Client: How does this 91-residue minibinder sit on its target, a sulfide dehydrogenase from Gammaproteobacteria?

Starting design: DDLEMLEYAREKFDKLVEIAKSGDEKAEQAYLAELKKELEELKKMDVPRFQIIVFMMLVLFAKAAIQNPEERPGYRRMFNRFIERARRLVQ

Target: MRMIFTLAACAGLMSGPILADELFNQGKDVFQQLAQPSCSICHTLNDAGSSGEIGPKLDDLKPTAEQVANAVTGGVGIMPAFEETLSAEQIKAVAHYVSTASRQ

Here is the predicted structure of the unmutated complex.
Amino acid sequence: MRMIFTLAACAGLMSGPILADELFNQGKDVFQQLAQPSCSICHTLNDAGSSGEIGPKLDDLKPTAEQVANAVTGGVGIMPAFEETLSAEQIKAVAHYVSTASRQ
Amino acid sequence: DDLEMLEYAREKFDKLVEIAKSGDEKAEQAYLAELKKELEELKKMDVPRFQIIVFMMLVLFAKAAIQNPEERPGYRRMFNRFIERARRLVQ
């Protein structure tokens, strides 16, 4: 008489955390609407429905979240620095969104 | 003439800030409309792409400053940093 209590973790109930990612949705909103100037004016990113051609096409560049965060924070070339008008959380959100969406 | 466009854009943004201090919303909108019209005329001219981009940024920052009066100091700082960054690109 041996009862082995196996905790079968219900890992199957944790489906798709990336697909339900609130940070991704927040980052998309920053990209499309909250950043001023809007990222969509200068950048192409297919997930966002944007077709801007002034800056690099993000679907081709496939930047890392760190690369996006650095560029958005401090600017690069003619890309403005957004740290004065976006919060640290908004920058983190758009960095996560762009790095994820450019790889779809 | 890229340096002259950068100084011109900075002067145009400073004028917007002065108009905004008066509280005359009609004057703000009229000035923004004037800037937008000037951008469209520049696009028809054979001027460097850099100058068109600088003026387009002026229009976009002006719009942001008008739409967000409580955040206008932040947009002014952001625009001034953009101008200084762009100046380094052409010097």

Consultant: The structures and binding outcomes here all come from computation, and none is measured. The binder uses its third and fourth helices to cover a surface made mostly of loops. From helix 3, I53, M56, M57, L60 and F61 meet a nonpolar patch formed by target P37, I41, I54, I78 and P80. Helix 4 adds packing through Y75, M78 and F82, while its R77 and R81 pair with target glutamates.

Client: Binder F82 rests against target I78. What does F82I do?

Consultant: It is predicted to be very harmful compared with the starting design. The mutant has no reliable pose, so its contacts are unknown. Isoleucine is shorter than phenylalanine and branches near the backbone, so it may fill this space poorly.

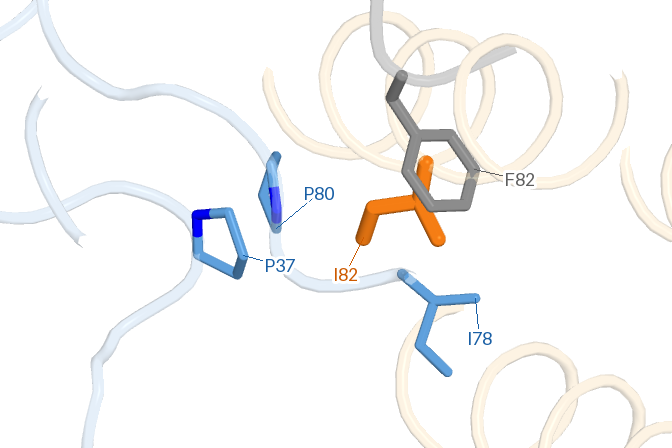
F82I near target P37, I78 and P80, with the old side chain in gray, the new one in orange and target residues in blue. Throughout, dashed lines are the polar contacts of just the one model drawn; the text goes by what most predictions agree on, which may be fewer bonds.

Client: On helix 3, binder A64 touches target Q36. What about A64R?

Consultant: That substitution is expected to reduce affinity sharply. No convincing placement on the target emerges, perhaps because a long, charged side chain cannot fit where a methyl group sits.

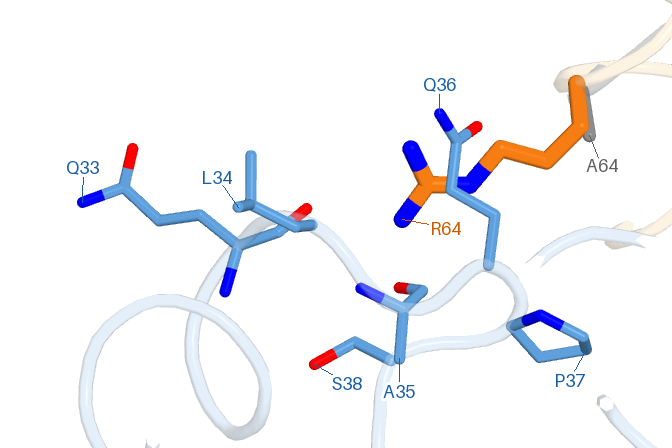
A64R laid onto the earlier design's pose, with target Q33, L34, A35, Q36, P37 and S38.

Client: And A64Q, at the same contact with target Q36?

Consultant: It is predicted to impair binding severely. The glutamine touches Q36 and hydrogen-bonds to it, but binder M78 loses contact with target A81. The extra bulk may shift the interface at a cost the new bond cannot repay.

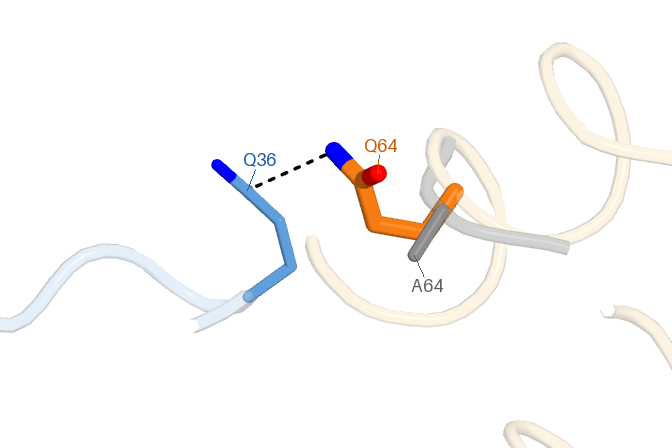
A64Q beside target Q36.

Client: Binder R81, on helix 4, forms salt bridges with target E83 and E84. How does R81I fare?

Consultant: This mutant is predicted to be very harmful, and it yields no dependable pose. A likely reason is that isoleucine leaves those acidic side chains without a positive partner at this position.

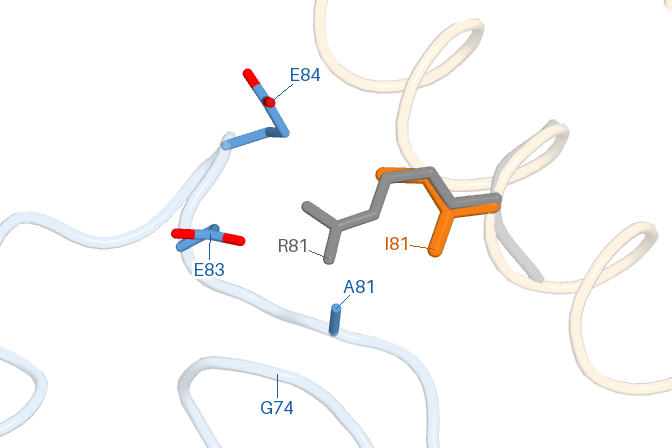
R81I laid onto the earlier design's pose, with target G74, A81, E83 and E84.

Client: Binder Y75 lies against target Q36 and T85. What if Y75F removes its hydroxyl?

Consultant: Removing it is expected to reduce affinity greatly. The ring still touches both residues, so the contacts do not explain the loss, though the result suggests that the hydroxyl matters.

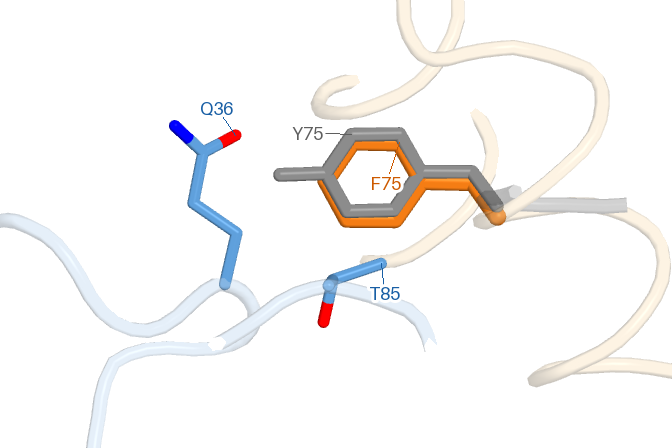
Y75F with target Q36 and T85.

Client: What about M57Y, where the binder's methionine leans on target P80?

Consultant: It is predicted to be strongly harmful. Tyrosine keeps P80, reaches target P37 and hydrogen-bonds to the backbone of target I78. However, binder R85 loses its bond to the target's G74 backbone and its contact with G77. Accommodating the rigid ring may disturb the way helix 4 meets that loop.

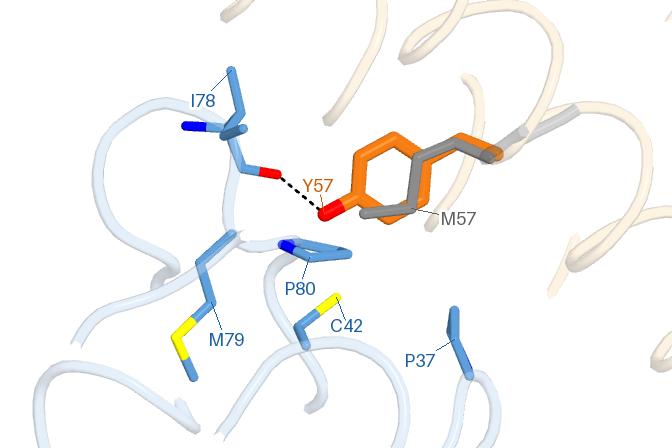
M57Y among target P37, C42, I78, M79 and P80.

Client: Binder E71 sits in the loop between helices 3 and 4, with no lasting target contact. What does E71K do?

Consultant: It is predicted to improve binding, and this mutant becomes the baseline, the design against which the next is judged. The lysine only grazes target T85. Reversing the charge plausibly suits the target's nearby E83 and E84, since electrostatic attraction needs no direct contact.

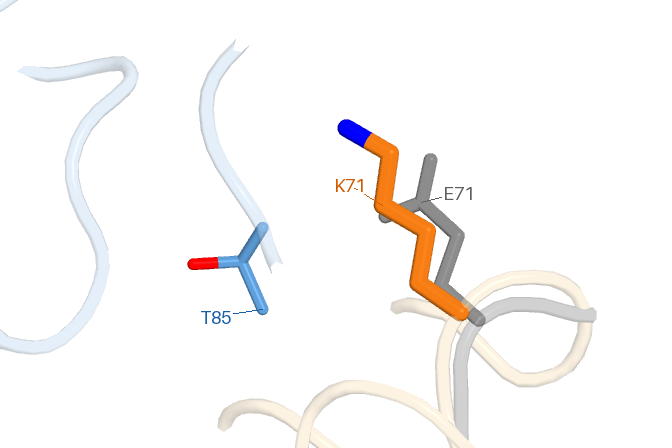
E71K near target T85.

Client: Binder A65, in helix 3, also lacks a steady partner on the target. How about A65Y?

Consultant: This substitution is expected to enhance affinity, and it joins E71K in the baseline. The tyrosine makes no consistent target contact itself, but binder Q67, N68 and Y75 all gain hydrogen bonds to target Q36. It may act indirectly, by settling the end of helix 3 and the adjoining loop.

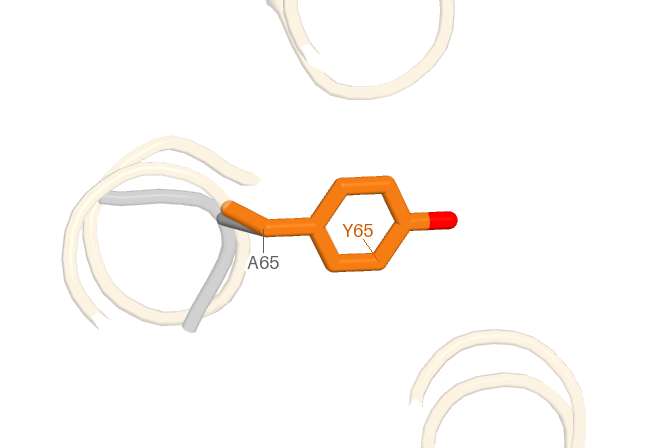
A65Y, with no target residue close enough to be drawn.

Client: And D24S, in a binder loop that does not engage the target?

Consultant: It is predicted to be harmless, with no real gain, so the baseline keeps D24. Serine does not engage the target either, which probably explains the indifference.

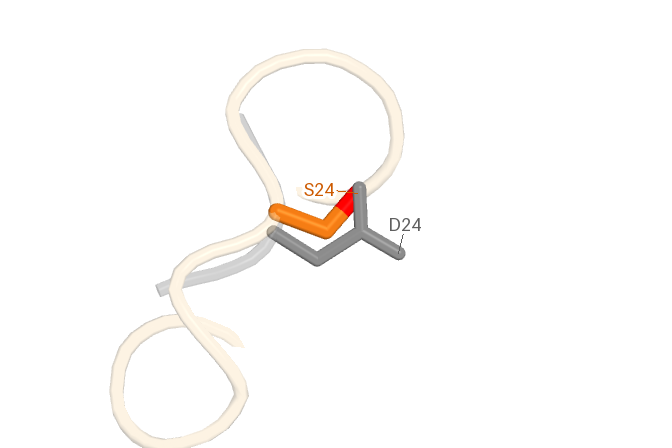
D24S, with no target residue near enough to show.

Client: Binder R85 hydrogen-bonds to the backbone of target G74 and lies along G75 and G77. What happens with R85N?

Consultant: Predicted binding stays about the same, and the baseline is unchanged. Asparagine merely brushes target G77, so the arginine's contacts may be worth less than they appear. Holding a flexible, well-hydrated side chain in place has a cost that could offset them.

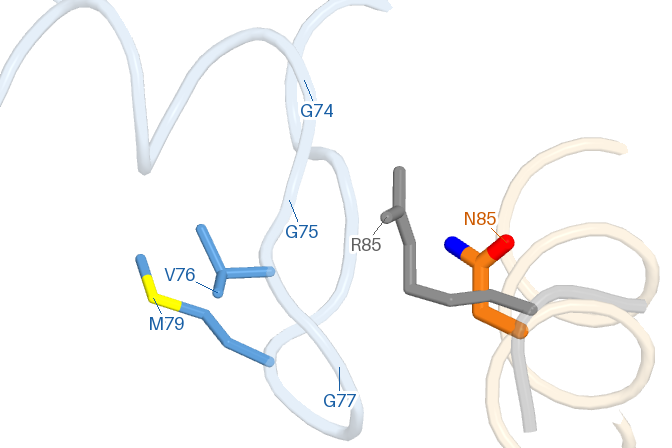
R85N beside target G74, G75, V76, G77 and M79.

Client: Binder Y75 now hydrogen-bonds to target Q36, besides touching it and T85. What does Y75E do?

Consultant: It is predicted to impair binding badly. Glutamate still touches both residues, but the hydrogen bonds from binder positions 67, 68 and 75 to Q36 disappear, and binder R85 trades its backbone bond from target G74 to G77. Together with Y75F, this suggests that the site needs both ring and hydroxyl. Negative charge near the target's glutamates may add to the penalty.

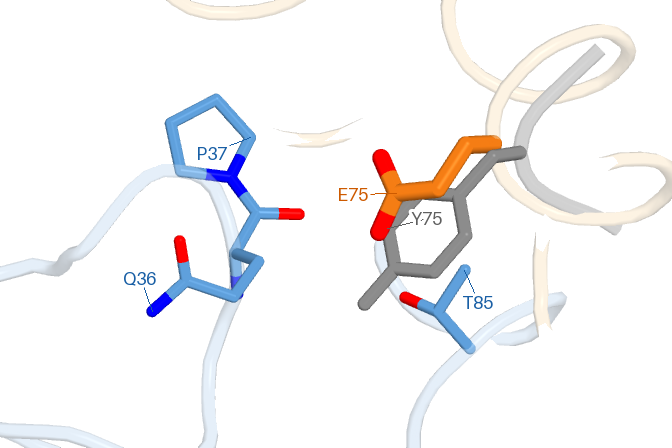
Y75E with target Q36, P37 and T85.

Client: How does A64V fare, where the binder's alanine meets target Q36?

Consultant: Valine is expected to reduce affinity substantially. It keeps that contact, but binder Q67 loses its hydrogen bond to Q36, and binder M78 no longer touches target T85. Even modest added bulk seems to disturb the fit.

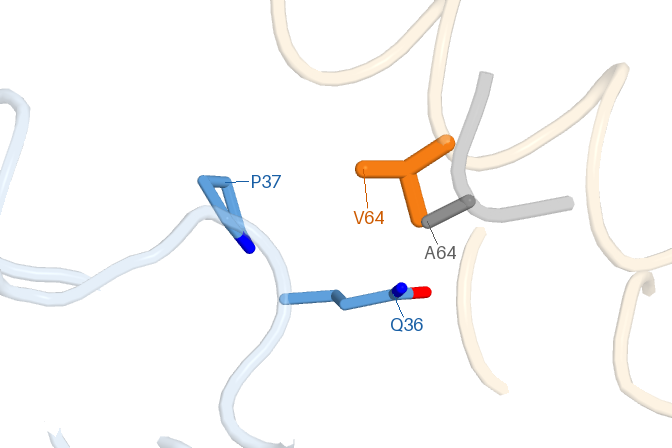
A64V beside target Q36 and P37.

Client: And A64M, putting a flexible, unbranched side chain at that contact with target Q36?

Consultant: It too is predicted to be very harmful, and no trustworthy pose results. Arginine, glutamine, valine and methionine differ chemically but are all larger than alanine, so lack of room is the simplest inference.

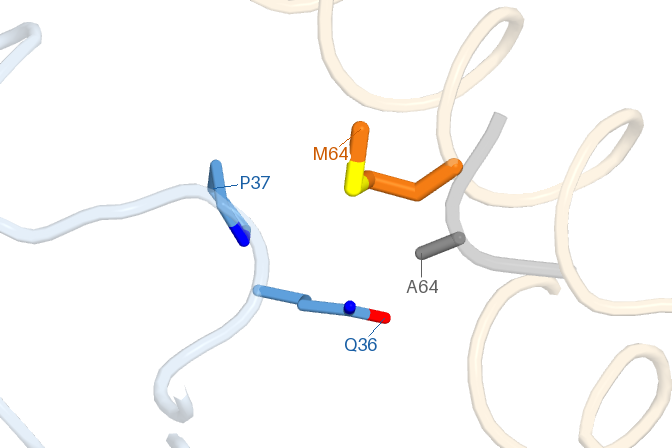
A64M near target Q36 and P37.

Client: Binder F61, on helix 3, contacts target P37 and P80. What about F61I?

Consultant: This one is predicted to be helpful, and it enters the baseline. Isoleucine retains only P37. Binder M78 gains target P37 while giving up A81, and binder R85 adds hydrogen bonds to the backbone of target G77 and M79. The smaller side chain may let helix 4 settle more snugly against the target.

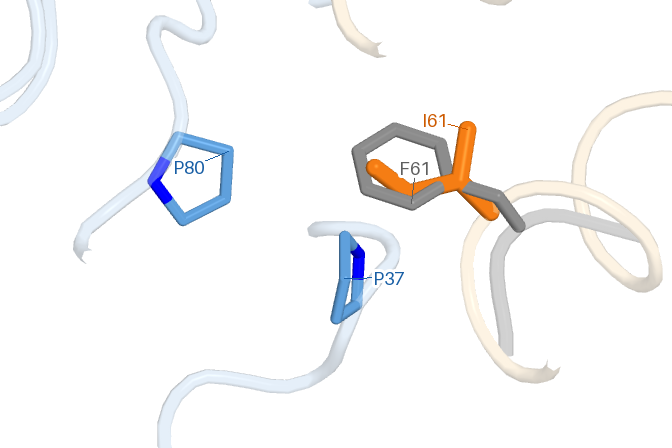
F61I with target P37 and P80.

Client: Binder F82 still rests against target I78. What does F82M do?

Consultant: It is predicted to be harmless but no better, so it is not carried forward. Methionine keeps the I78 contact. Binder I53 picks up target I54, while binder M78 loses target P37 and binder L89 loses target G77, changes that may roughly cancel.

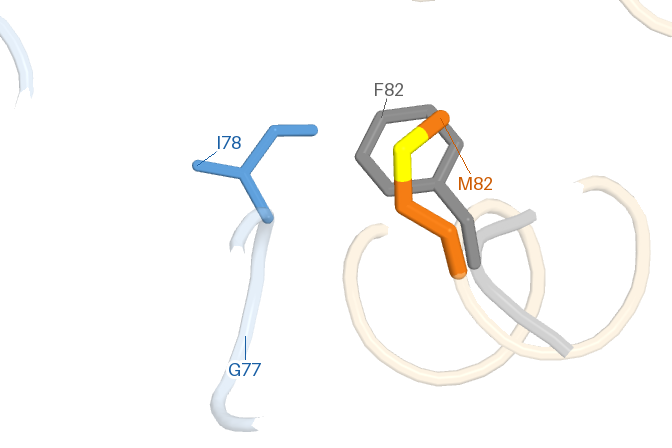
F82M beside target G77 and I78.

Client: And F82W, at the same contact with target I78?

Consultant: Affinity is expected to stay about level, and the baseline keeps F82. Tryptophan touches target I78 and P80 and hydrogen-bonds to the I78 backbone, while binder R85 loses its bond to target M79. Phenylalanine, methionine and tryptophan may share a reach that isoleucine lacks, although F82I is judged against an earlier baseline.

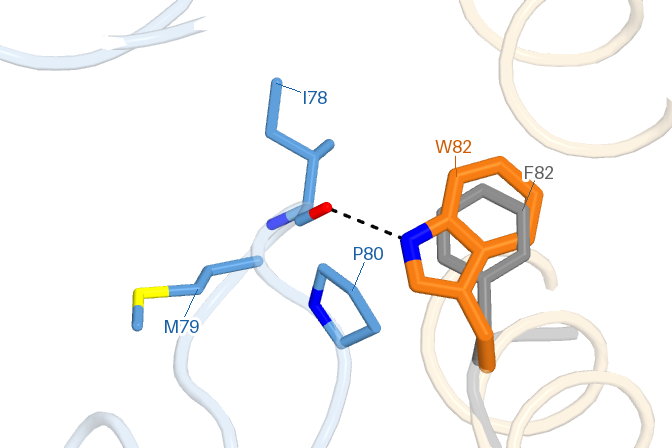
F82W with target I78, M79 and P80.

Client: Which design ranks highest overall?

Consultant: The E71K/A65Y/F61I mutant, whose substitutions together are predicted to improve binding greatly over the start. Its interface is modelled with confidence, and in it binder K71 hydrogen-bonds to the backbone of target T85.

Final design: DDLEMLEYAREKFDKLVEIAKSGDEKAEQAYLAELKKELEELKKMDVPRFQIIVFMMLVLIAKAYIQNPEKRPGYRRMFNRFIERARRLVQ

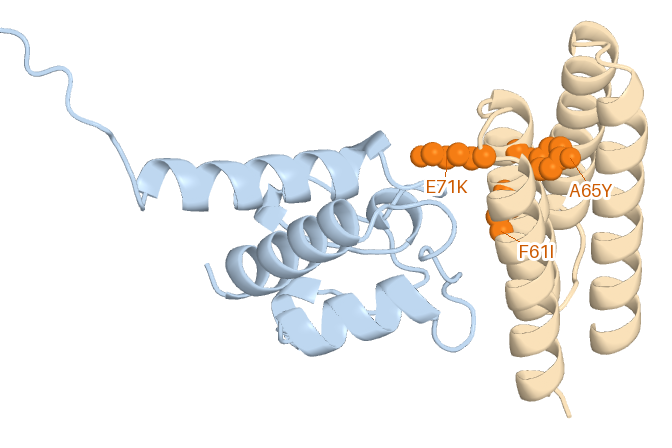
The whole final complex, with the target in pale blue, the binder in pale orange and side chains that differ from the start as orange spheres.

Client: So what does this target want from a binder?

Consultant: The predictions favor a nonpolar face over target P37, I78 and P80, supplied by binder I53, M57, L60, I61, M78 and F82. Within it, they prefer isoleucine to phenylalanine at 61, methionine to tyrosine at 57, and a long or aromatic side chain at 82. Around target Q36, they favor a small alanine at binder position 64 and hydrogen bonds from Q67, N68 and Y75, apparently supported by Y65. Near target E83 and E84, they favor positive charge, with binder R81 and K71 alongside R77.

Binder positions 24 and 85 each tolerate the substitution tried. The predictions argue against enlarging A64, replacing Y75, putting a tyrosine at 57, or placing isoleucine at 81 or 82. They also caution against judging a substitution by a new hydrogen bond alone, because contacts elsewhere can be lost at the same time.